The target is a thioesterase domain-containing protein from Chloroflexota.

Target sequence: MPAAGKGVPDNVAELKQKEVGEPIAGFLRMELAELSPGYARVTMKVSAEHLNFNGMVFGGIIMCLADQAFAYGINSLVTPSIATQFNIHLIAGAAVGDLLTAECRVVRSGRRIGVSEMTVTDQDGKLIAKATGTTITTA

Starting binder sequence: SDEEARFLLKLLQELFNSPKAEEWARQRGGVSIDEARGVVEAFIADPEEFTAEDLEELLDFLGFDDEEDFLDFLRQ

In silico complex, binder last:
Amino acid sequence: MPAAGKGVPDNVAELKQKEVGEPIAGFLRMELAELSPGYARVTMKVSAEHLNFNGMVFGGIIMCLADQAFAYGINSLVTPSIATQFNIHLIAGAAVGDLLTAECRVVRSGRRIGVSEMTVTDQDGKLIAKATGTTITTA
Amino acid sequence: SDEEARFLLKLLQELFNSPKAEEWARQRGGVSIDEARGVVEAFIADPEEFTAEDLEELLDFLGFDDEEDFLDFLRQ
């Protein structure tokens, strides 16, 4: 009988409610594919609206996708968490039709200070970007 | 005390805006100087909410065992 995990505090249920109809997710067509305590996976199918003048995914859009996973990941453990630093390495481009996946794993969650790592990969597992983020939780 | 903690927070701000930050990074840093400075500055921006408990967590994040360890480092 599953009795483990009962009563372990987290914000997953609340975040799933807030995710419904979230404007930025709708605008960029990002989907929350998985949310568990300290982990989030967000996907985005690349479309024409995501492209720069050279026909490649705009780098800022890749940042937005990683940031979305980051926000859900850390807020699933401690909320409200405010980013103090976000660092991203844009490693490879992406094109229309690619399915991008951002993952966040929280590596430190104290009462006030959080640290998270994010990756963005395409449908073939190719590394598109790698990021880190640091948060402060308001008291 | 929370007042003492806020004083030590200012000393941390001075550390990460001085050349001694390089020594900290060499001896203690698991995070970059920029990341450390960013967190310290975020707490400095709202100092009335900063408590002794927050200081304990911040020092641990920065690789210090406690206040005495931090103060000893500054005296080096």
């Amino acid at each position: 009988m599953p009795a483990a995990g009962k009563g372990v505090p987290d914000n997953v249920a609340e975040l799933k409610q807030k995710e419904v109809g979230e404007p930025i997710a709708g605008f960029l067509r990002m989907e929350l594919a998985e949310l568990s305590p300290g982990y989030a996976r967000v996907t985005m199918k690349v479309s024409a609206e995501h492209l720069n003048f050279n026909g490649m995914v705009f780098g800022g859009i890749i940042m937005c996708l990683a940031d979305q996973a980051f926000a859900y990941g850390i807020n699933s453990l401690v909320t409200p968490s405010i980013a103090t630093q976000f660092n991203i390495h844009l490693i490879a481009g992406a094109a229309v039709g690619d399915l991008l996946t951002a993952e966040c794993r929280v590596v430190r969650s104290g009462r006030r200070i959080g640290v998270s790592e994010m990756t963005v990969t395409d449908q073939d597992g190719k590394l598109i970007a790698k990021a880190t983020g640091t948060t402060i939780t308001t008291a | 005390s929370d007042e003492e903690a806020r004083f030590l927070l200012k000393l941390l701000q001075e550390l990460f805006n001085s050349p001694k930050a390089e020594e900290w990074a060499r001896q203690r840093g698991g995070v970059s100087i920029d990341e450390a400075r960013g967190v310290v500055e975020a707490f400095i921006a709202d100092p009335e909410e900063f408590t002794a408990e927050d200081l304990e967590e911040l020092l641990d994040f920065l690789g210090f065992d406690d206040e005495e360890d931090f103060l000893d480092f500054l005296r080096q």

All structures and outcomes here were computed rather than measured, so the effects described are plausible but untested predictions.

## Variant 1: F7A

F7A removed the ring of Phe7, which lay in the binder's first helix and had no lasting contact with the target. The variant scored level with the starting design and was not kept. Ala7 also stayed clear of the target, suggesting that this position mattered little to the interface.

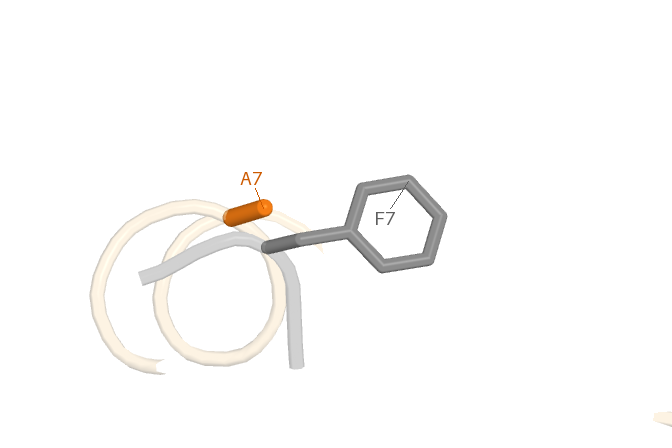
F7A, with no target residue near enough to draw; close-ups show old side chains in gray, new ones in orange and target residues in blue. Throughout, dashed lines are the polar contacts of just the one model drawn; a bond that most other predictions lack is treated as absent in the text.

## Variant 2: E57S and D60K

Both edits replaced acids in binder helix 4. Glu57 had lain against target residues Gly110 to Ile113, hydrogen-bonding to the backbone of Arg111, Arg112 and Ile113, while Asp60 formed a salt bridge with the target's Arg108.

The pair scored far below the starting design, and the binder could not be placed reliably. Serine was probably too short to reach that backbone, and lysine would bring positive charge toward Arg108, but their effects were not separated.

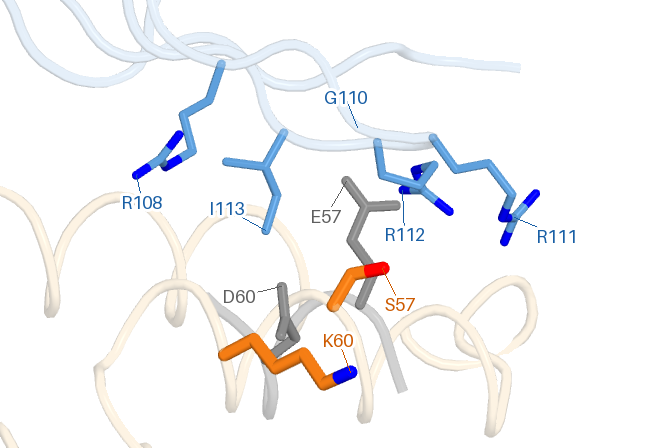
E57S and D60K, with target Arg108 and Gly110 to Ile113.

## Variant 3: E35Q

In binder helix 3, E35Q turned an acid into an amide at a position that hydrogen-bonded to the target's Thr134. This scored above the starting design and became the running best. Gln35 kept the bond and also packed against the target's Gln85. A neutral group may have suited these uncharged strand residues because it costs less to remove from water.

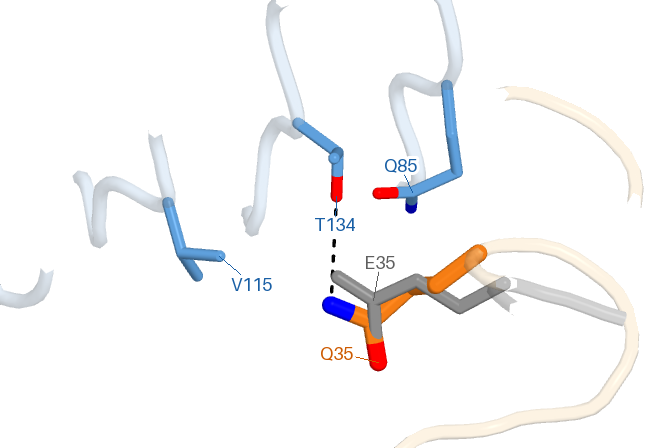
E35Q, with target Gln85, Val115 and Thr134.

## Variant 4: D54E and E57Y

D54E lengthened a helix 4 acid that formed salt bridges with the target's Arg111 and Arg112, and E57Y put an aromatic ring in place of the backbone-binding glutamate. The result scored far below the running best, with no dependable binding arrangement. Tyrosine would be a poor stand-in for a carboxylate accepting backbone hydrogen bonds, though either edit could have been responsible.

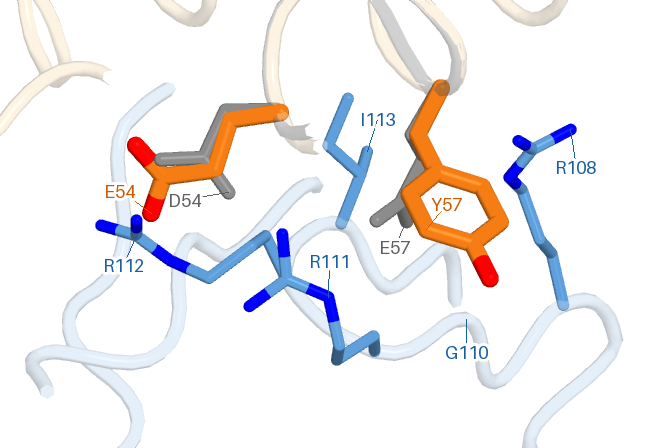
D54E and E57Y laid onto the earlier design's pose, with target Arg108 and Gly110 to Ile113.

## Variant 5: G38A and D60E

G38A added a methyl group where binder helix 3 grazed the target's Thr84, while D60E extended the acid paired with Arg108. Together they scored below the running best. Ala38 packed against Thr84 and the binder's Val39 reached the target's Ile136, but Glu60 made only glancing contact with Arg108. The lost salt bridge may have outweighed the new packing, or the methyl itself may have been unwelcome.

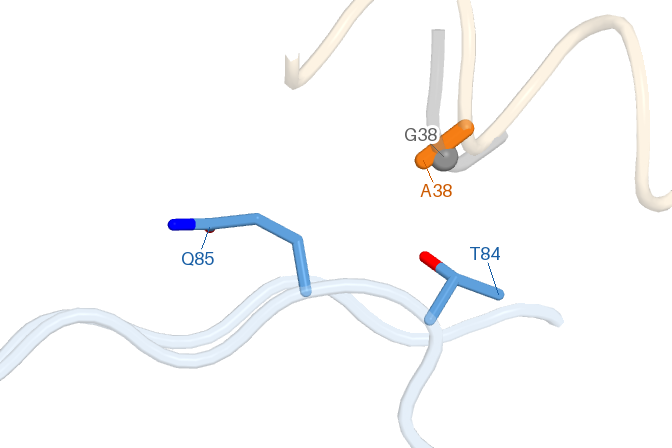
G38A, with target Thr84 and Gln85.

## Variant 6: D54E

Here D54E came alone, adding a methylene to the aspartate that bridged Arg111 and Arg112. It scored far below the running best. Glu54 retained the salt bridges and the packing on Arg112, so the contacts did not explain the drop, though aspartate's shorter reach may have fitted better. This edit alone could therefore have accounted for much of the loss in variant 4.

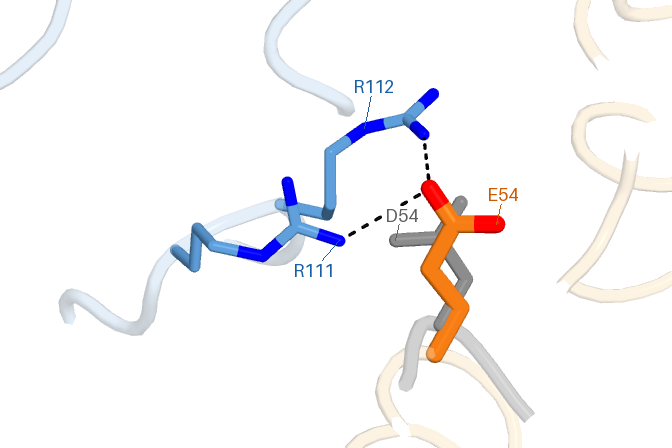
D54E, with target Arg111 and Arg112.

## Variant 7: F43M and D54N

F43M replaced a helix 3 ring that rested on the target's Arg112, Ile113 and Ile136, and D54N neutralized the aspartate beside Arg111 and Arg112. This combination scored far below the running best.

Met43 held the isoleucines but lost Arg112. Asn54 packed on and hydrogen-bonded to Arg112 without any salt bridge, and the binder's Glu57 stopped packing on that arginine. A looser hold on the target's arginine loop was the likely cause, and both edits could have contributed.

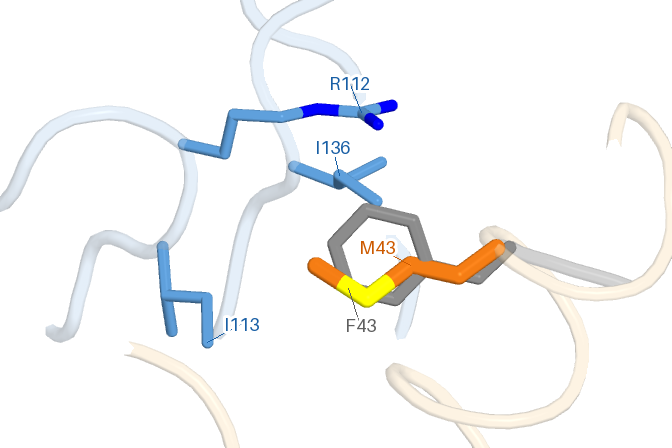
F43M, with target Arg112, Ile113 and Ile136.

## Variant 8: A42Q and E53R

A42Q enlarged a helix 3 residue that packed on Ile136, and E53R reversed the charge of a helix 4 residue salt-bridged to Arg111. The variant scored below the running best.

Gln42 touched Thr84 as well as Ile136, Val39 reached Ile136, and Gln35 gained a backbone hydrogen bond with Gln85. Arg53, however, put positive charge next to Arg111. Repulsion plausibly outweighed the added contacts, although the bulk of Gln42 could also have hurt.

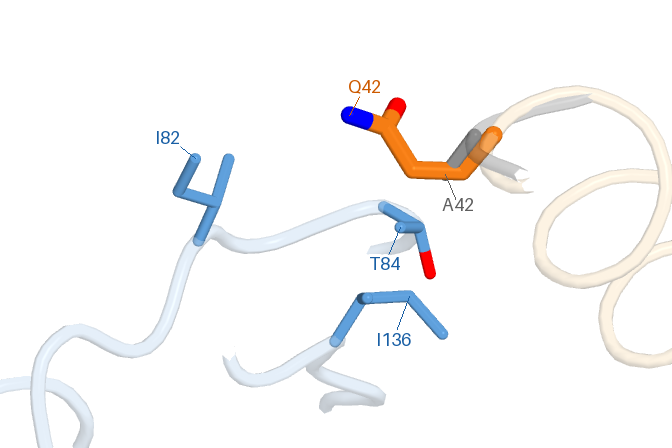
A42Q, with target Ile82, Thr84 and Ile136.

## Variant 9: D54W and E57Q

D54W put a large ring where aspartate had paired with Arg111 and Arg112, while E57Q gave the backbone-binding glutamate an amide. The design scored far below the running best, and its position on the target was uncertain. Removing both charges probably cost the binder its grip on the loop, but glutamine's own effect remained unknown.

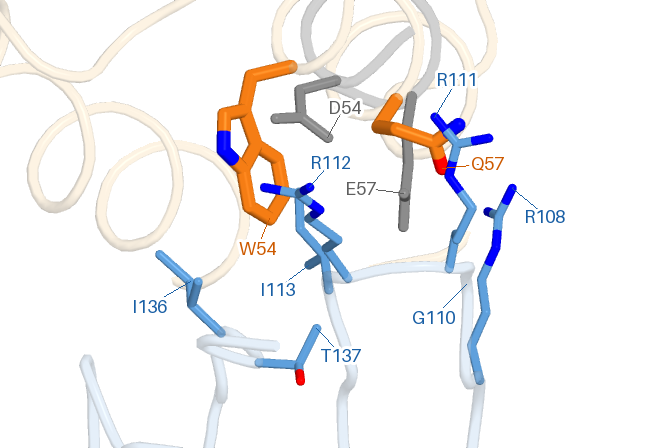
D54W and E57Q, with target Arg108, Gly110 to Ile113, Ile136 and Thr137.

## Variant 10: A42G and E49S

A42G removed the methyl resting on Ile136, and E49S shortened a binder loop residue that brushed the target's Arg112 and Ala139. These edits scored above the running best, and both were carried forward.

Gly42 only skimmed Thr84 and Ile136, Ser49 kept the same faint contacts, and Val39 now packed on Ile136. Helix 3 may have settled closer, but that Val39 contact had also appeared in variants 5 and 8, so it was not a sufficient explanation. Neither edit could be credited alone.

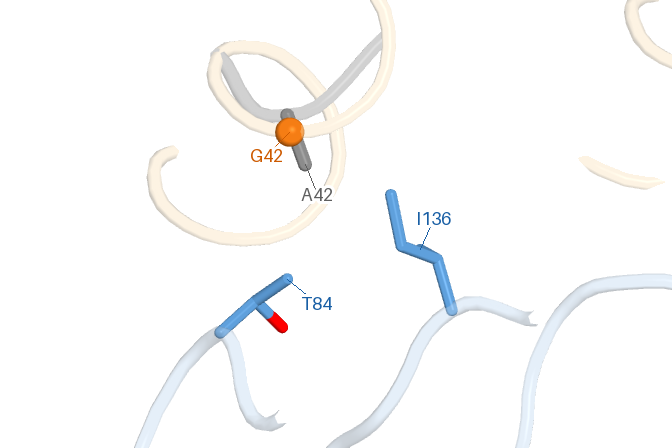
A42G, with target Thr84 and Ile136.

## Variant 11: G38A and L58H

G38A again added a methyl near Thr84, now alongside L58H, which replaced a helix 4 leucine packed on Ile113. The pair scored far below the running best and yielded no trustworthy model of the complex. Polar histidine was probably a poor partner for isoleucine, though Ala38, present in both this variant and variant 5, could have shared the blame.

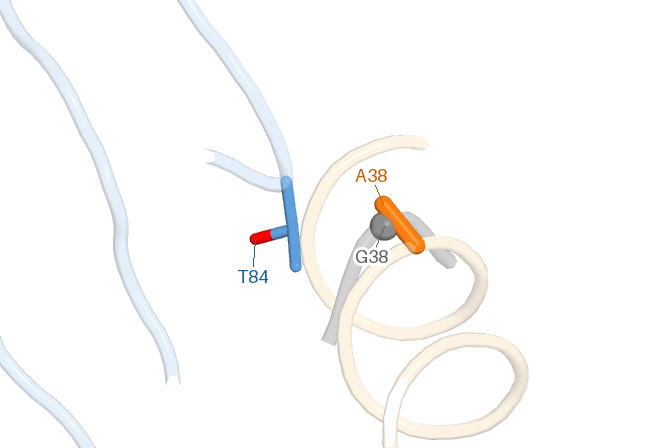
G38A, with target Thr84.

## Variant 12: F61M

F61M exchanged a rigid helix 4 ring, which lay on the target's Arg108, Ile113 and Val115, for a flexible chain. Scoring above the running best, it took that design's place.

Met61 kept Arg108 and Ile113 but released Val115. In helix 3, Asp34 gained a hydrogen bond to the target's Asn87, Val39 packed on Thr134, and Gln35 traded its hydrogen bond to Thr134 for packing. The slimmer side chain may have let this helix seat better on the strands.

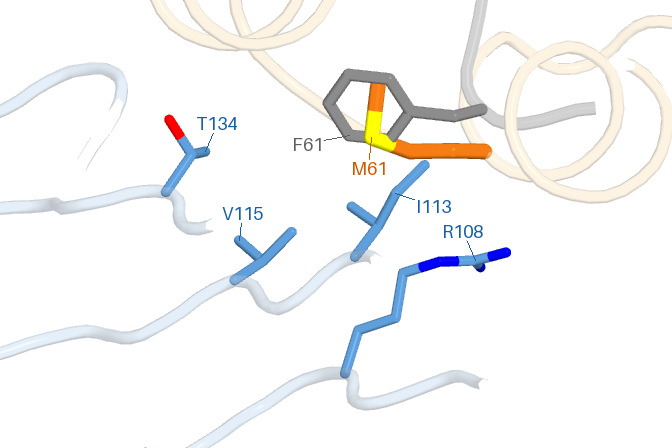
F61M, with target Arg108, Ile113, Val115 and Thr134.

## Variant 13: V31L and M61V

V31L lengthened a binder loop residue that scarcely reached Val115, and M61V shortened the methionine lying on Arg108 and Ile113. The variant scored above the running best, and both edits were retained. Leu31 packed on Val115, while Val61 preserved methionine's contacts. The changes may have been complementary, with leucine covering the hydrophobic surface that Phe61 once touched, but neither was tested alone.

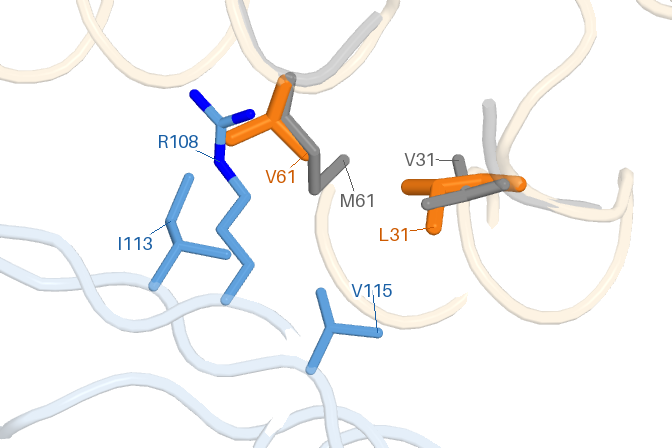
V31L and M61V, with target Arg108, Ile113 and Val115.

## Variant 14: Q35K

Q35K introduced a longer, positive side chain where glutamine packed on Gln85 and Thr134. It scored far below the running best.

Lys35 hydrogen-bonded to the target's Gln85, Asn87 and Thr132 and packed along Thr132 to Thr134. Meanwhile, Asp34 lost its bond to Asn87 and Val39 left Ile136. Despite its extra contacts, lysine probably buried an unpaired charge and disturbed its neighbors, consistent with glutamine's earlier advantage over glutamate.

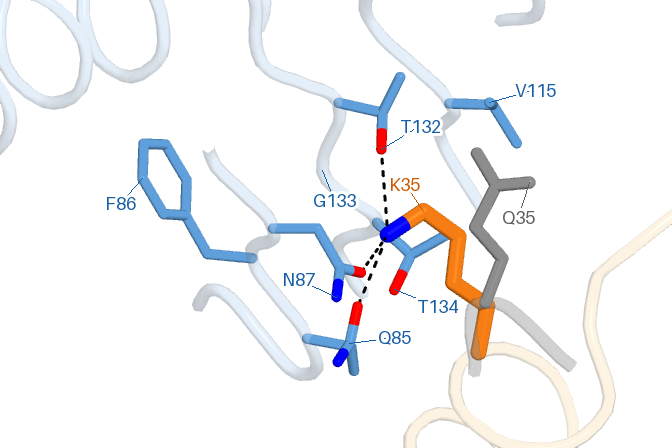
Q35K, with target Gln85 to Asn87, Val115 and Thr132 to Thr134.

## Variant 15: V61F and D65A

V61F restored the ring where valine touched Arg108 and Ile113, and D65A removed a binder loop acid with no persistent target contact. Together they scored far below the running best.

Phe61 packed on the same residues, and Ala65 stayed off the target. Gln35 regained its hydrogen bond to Thr134, but Leu31 lost Val115 and Asp34 lost Asn87. This partial reversal of the earlier changes suggested crowding by the ring, although an effect of D65A could not be excluded.

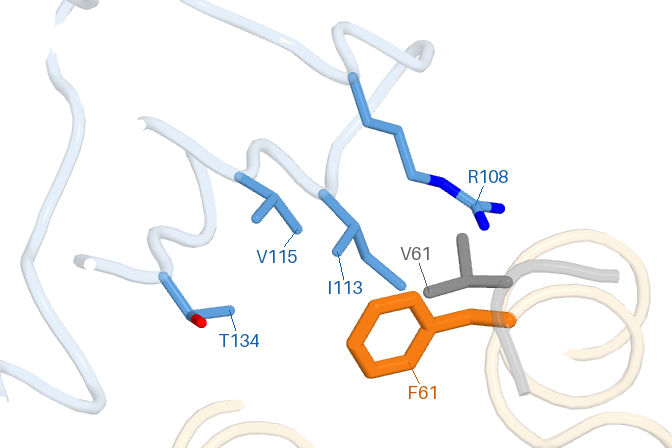
V61F, with target Arg108, Ile113, Val115 and Thr134.

## Variant 16: E53D

E53D shortened the glutamate that packed on Arg111 and formed a salt bridge with it. The variant scored about even with the running best and was not adopted. Asp53 hardly reached Arg111, implying that this particular salt bridge was dispensable, at least while the position stayed acidic.

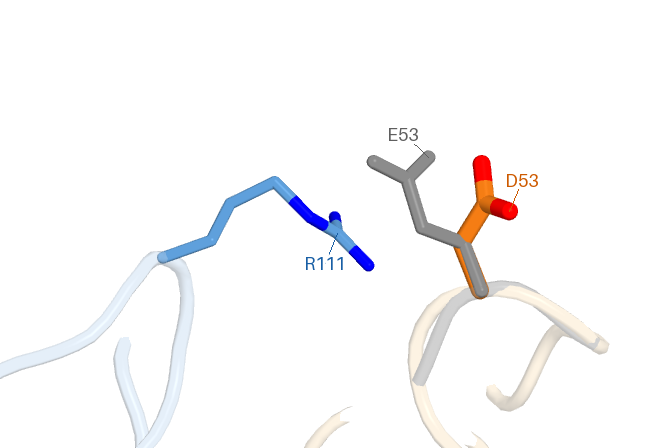
E53D, with target Arg111.

## What the target favors

The best design overall was variant 13, carrying V31L, E35Q, A42G, E49S and F61V. It scored far above the starting design, and its interface was predicted with confidence.

Final binder sequence: SDEEARFLLKLLQELFNSPKAEEWARQRGGLSIDQARGVVEGFIADPESFTAEDLEELLDVLGFDDEEDFLDFLRQ

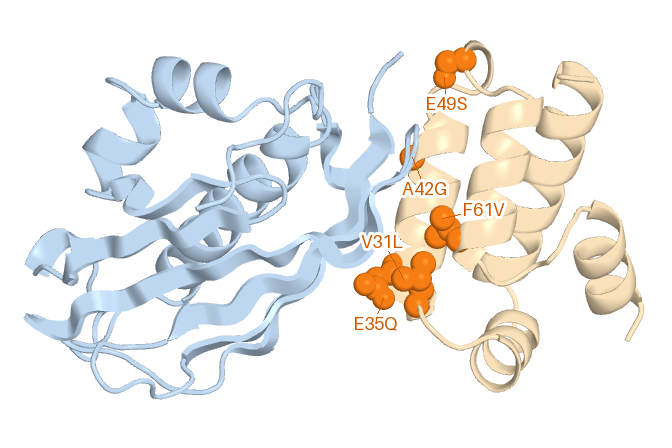
The final complex, with the target in pale blue, the binder in pale orange and side chains that differ from the start as orange spheres.

The predictions favored acids facing the target's arginines: Asp54 at Arg111 and Arg112, Glu57 on the backbone of Arg111 to Ile113, and Asp60 at Arg108. Length mattered at binder position 54, where even glutamate fared badly, whereas position 53 accepted either acid. The case for Glu57 and Asp60 rested on their contacts and on paired edits.

Beside these charges, the models favored hydrophobic cover of the target's Ile113, Val115 and Ile136 by the binder's Leu31, Val39, Phe43, Leu58 and Val61, with an aliphatic side chain preferred at 61. Along the polar strands, neutral Gln35 suited Gln85 and Thr134, and Asp34 bonded to Asn87. The best design also had glycine at 38 and 42 and a Ser49 backbone hydrogen bond to Arg112, though none of these was isolated as beneficial.

The predictions argued against charge at binder position 35, a ring at 61 and any of the tested replacements for Asp54. More tentatively, they disfavored positive residues facing the arginines, a polar residue at 58 and added bulk at 38 or 42.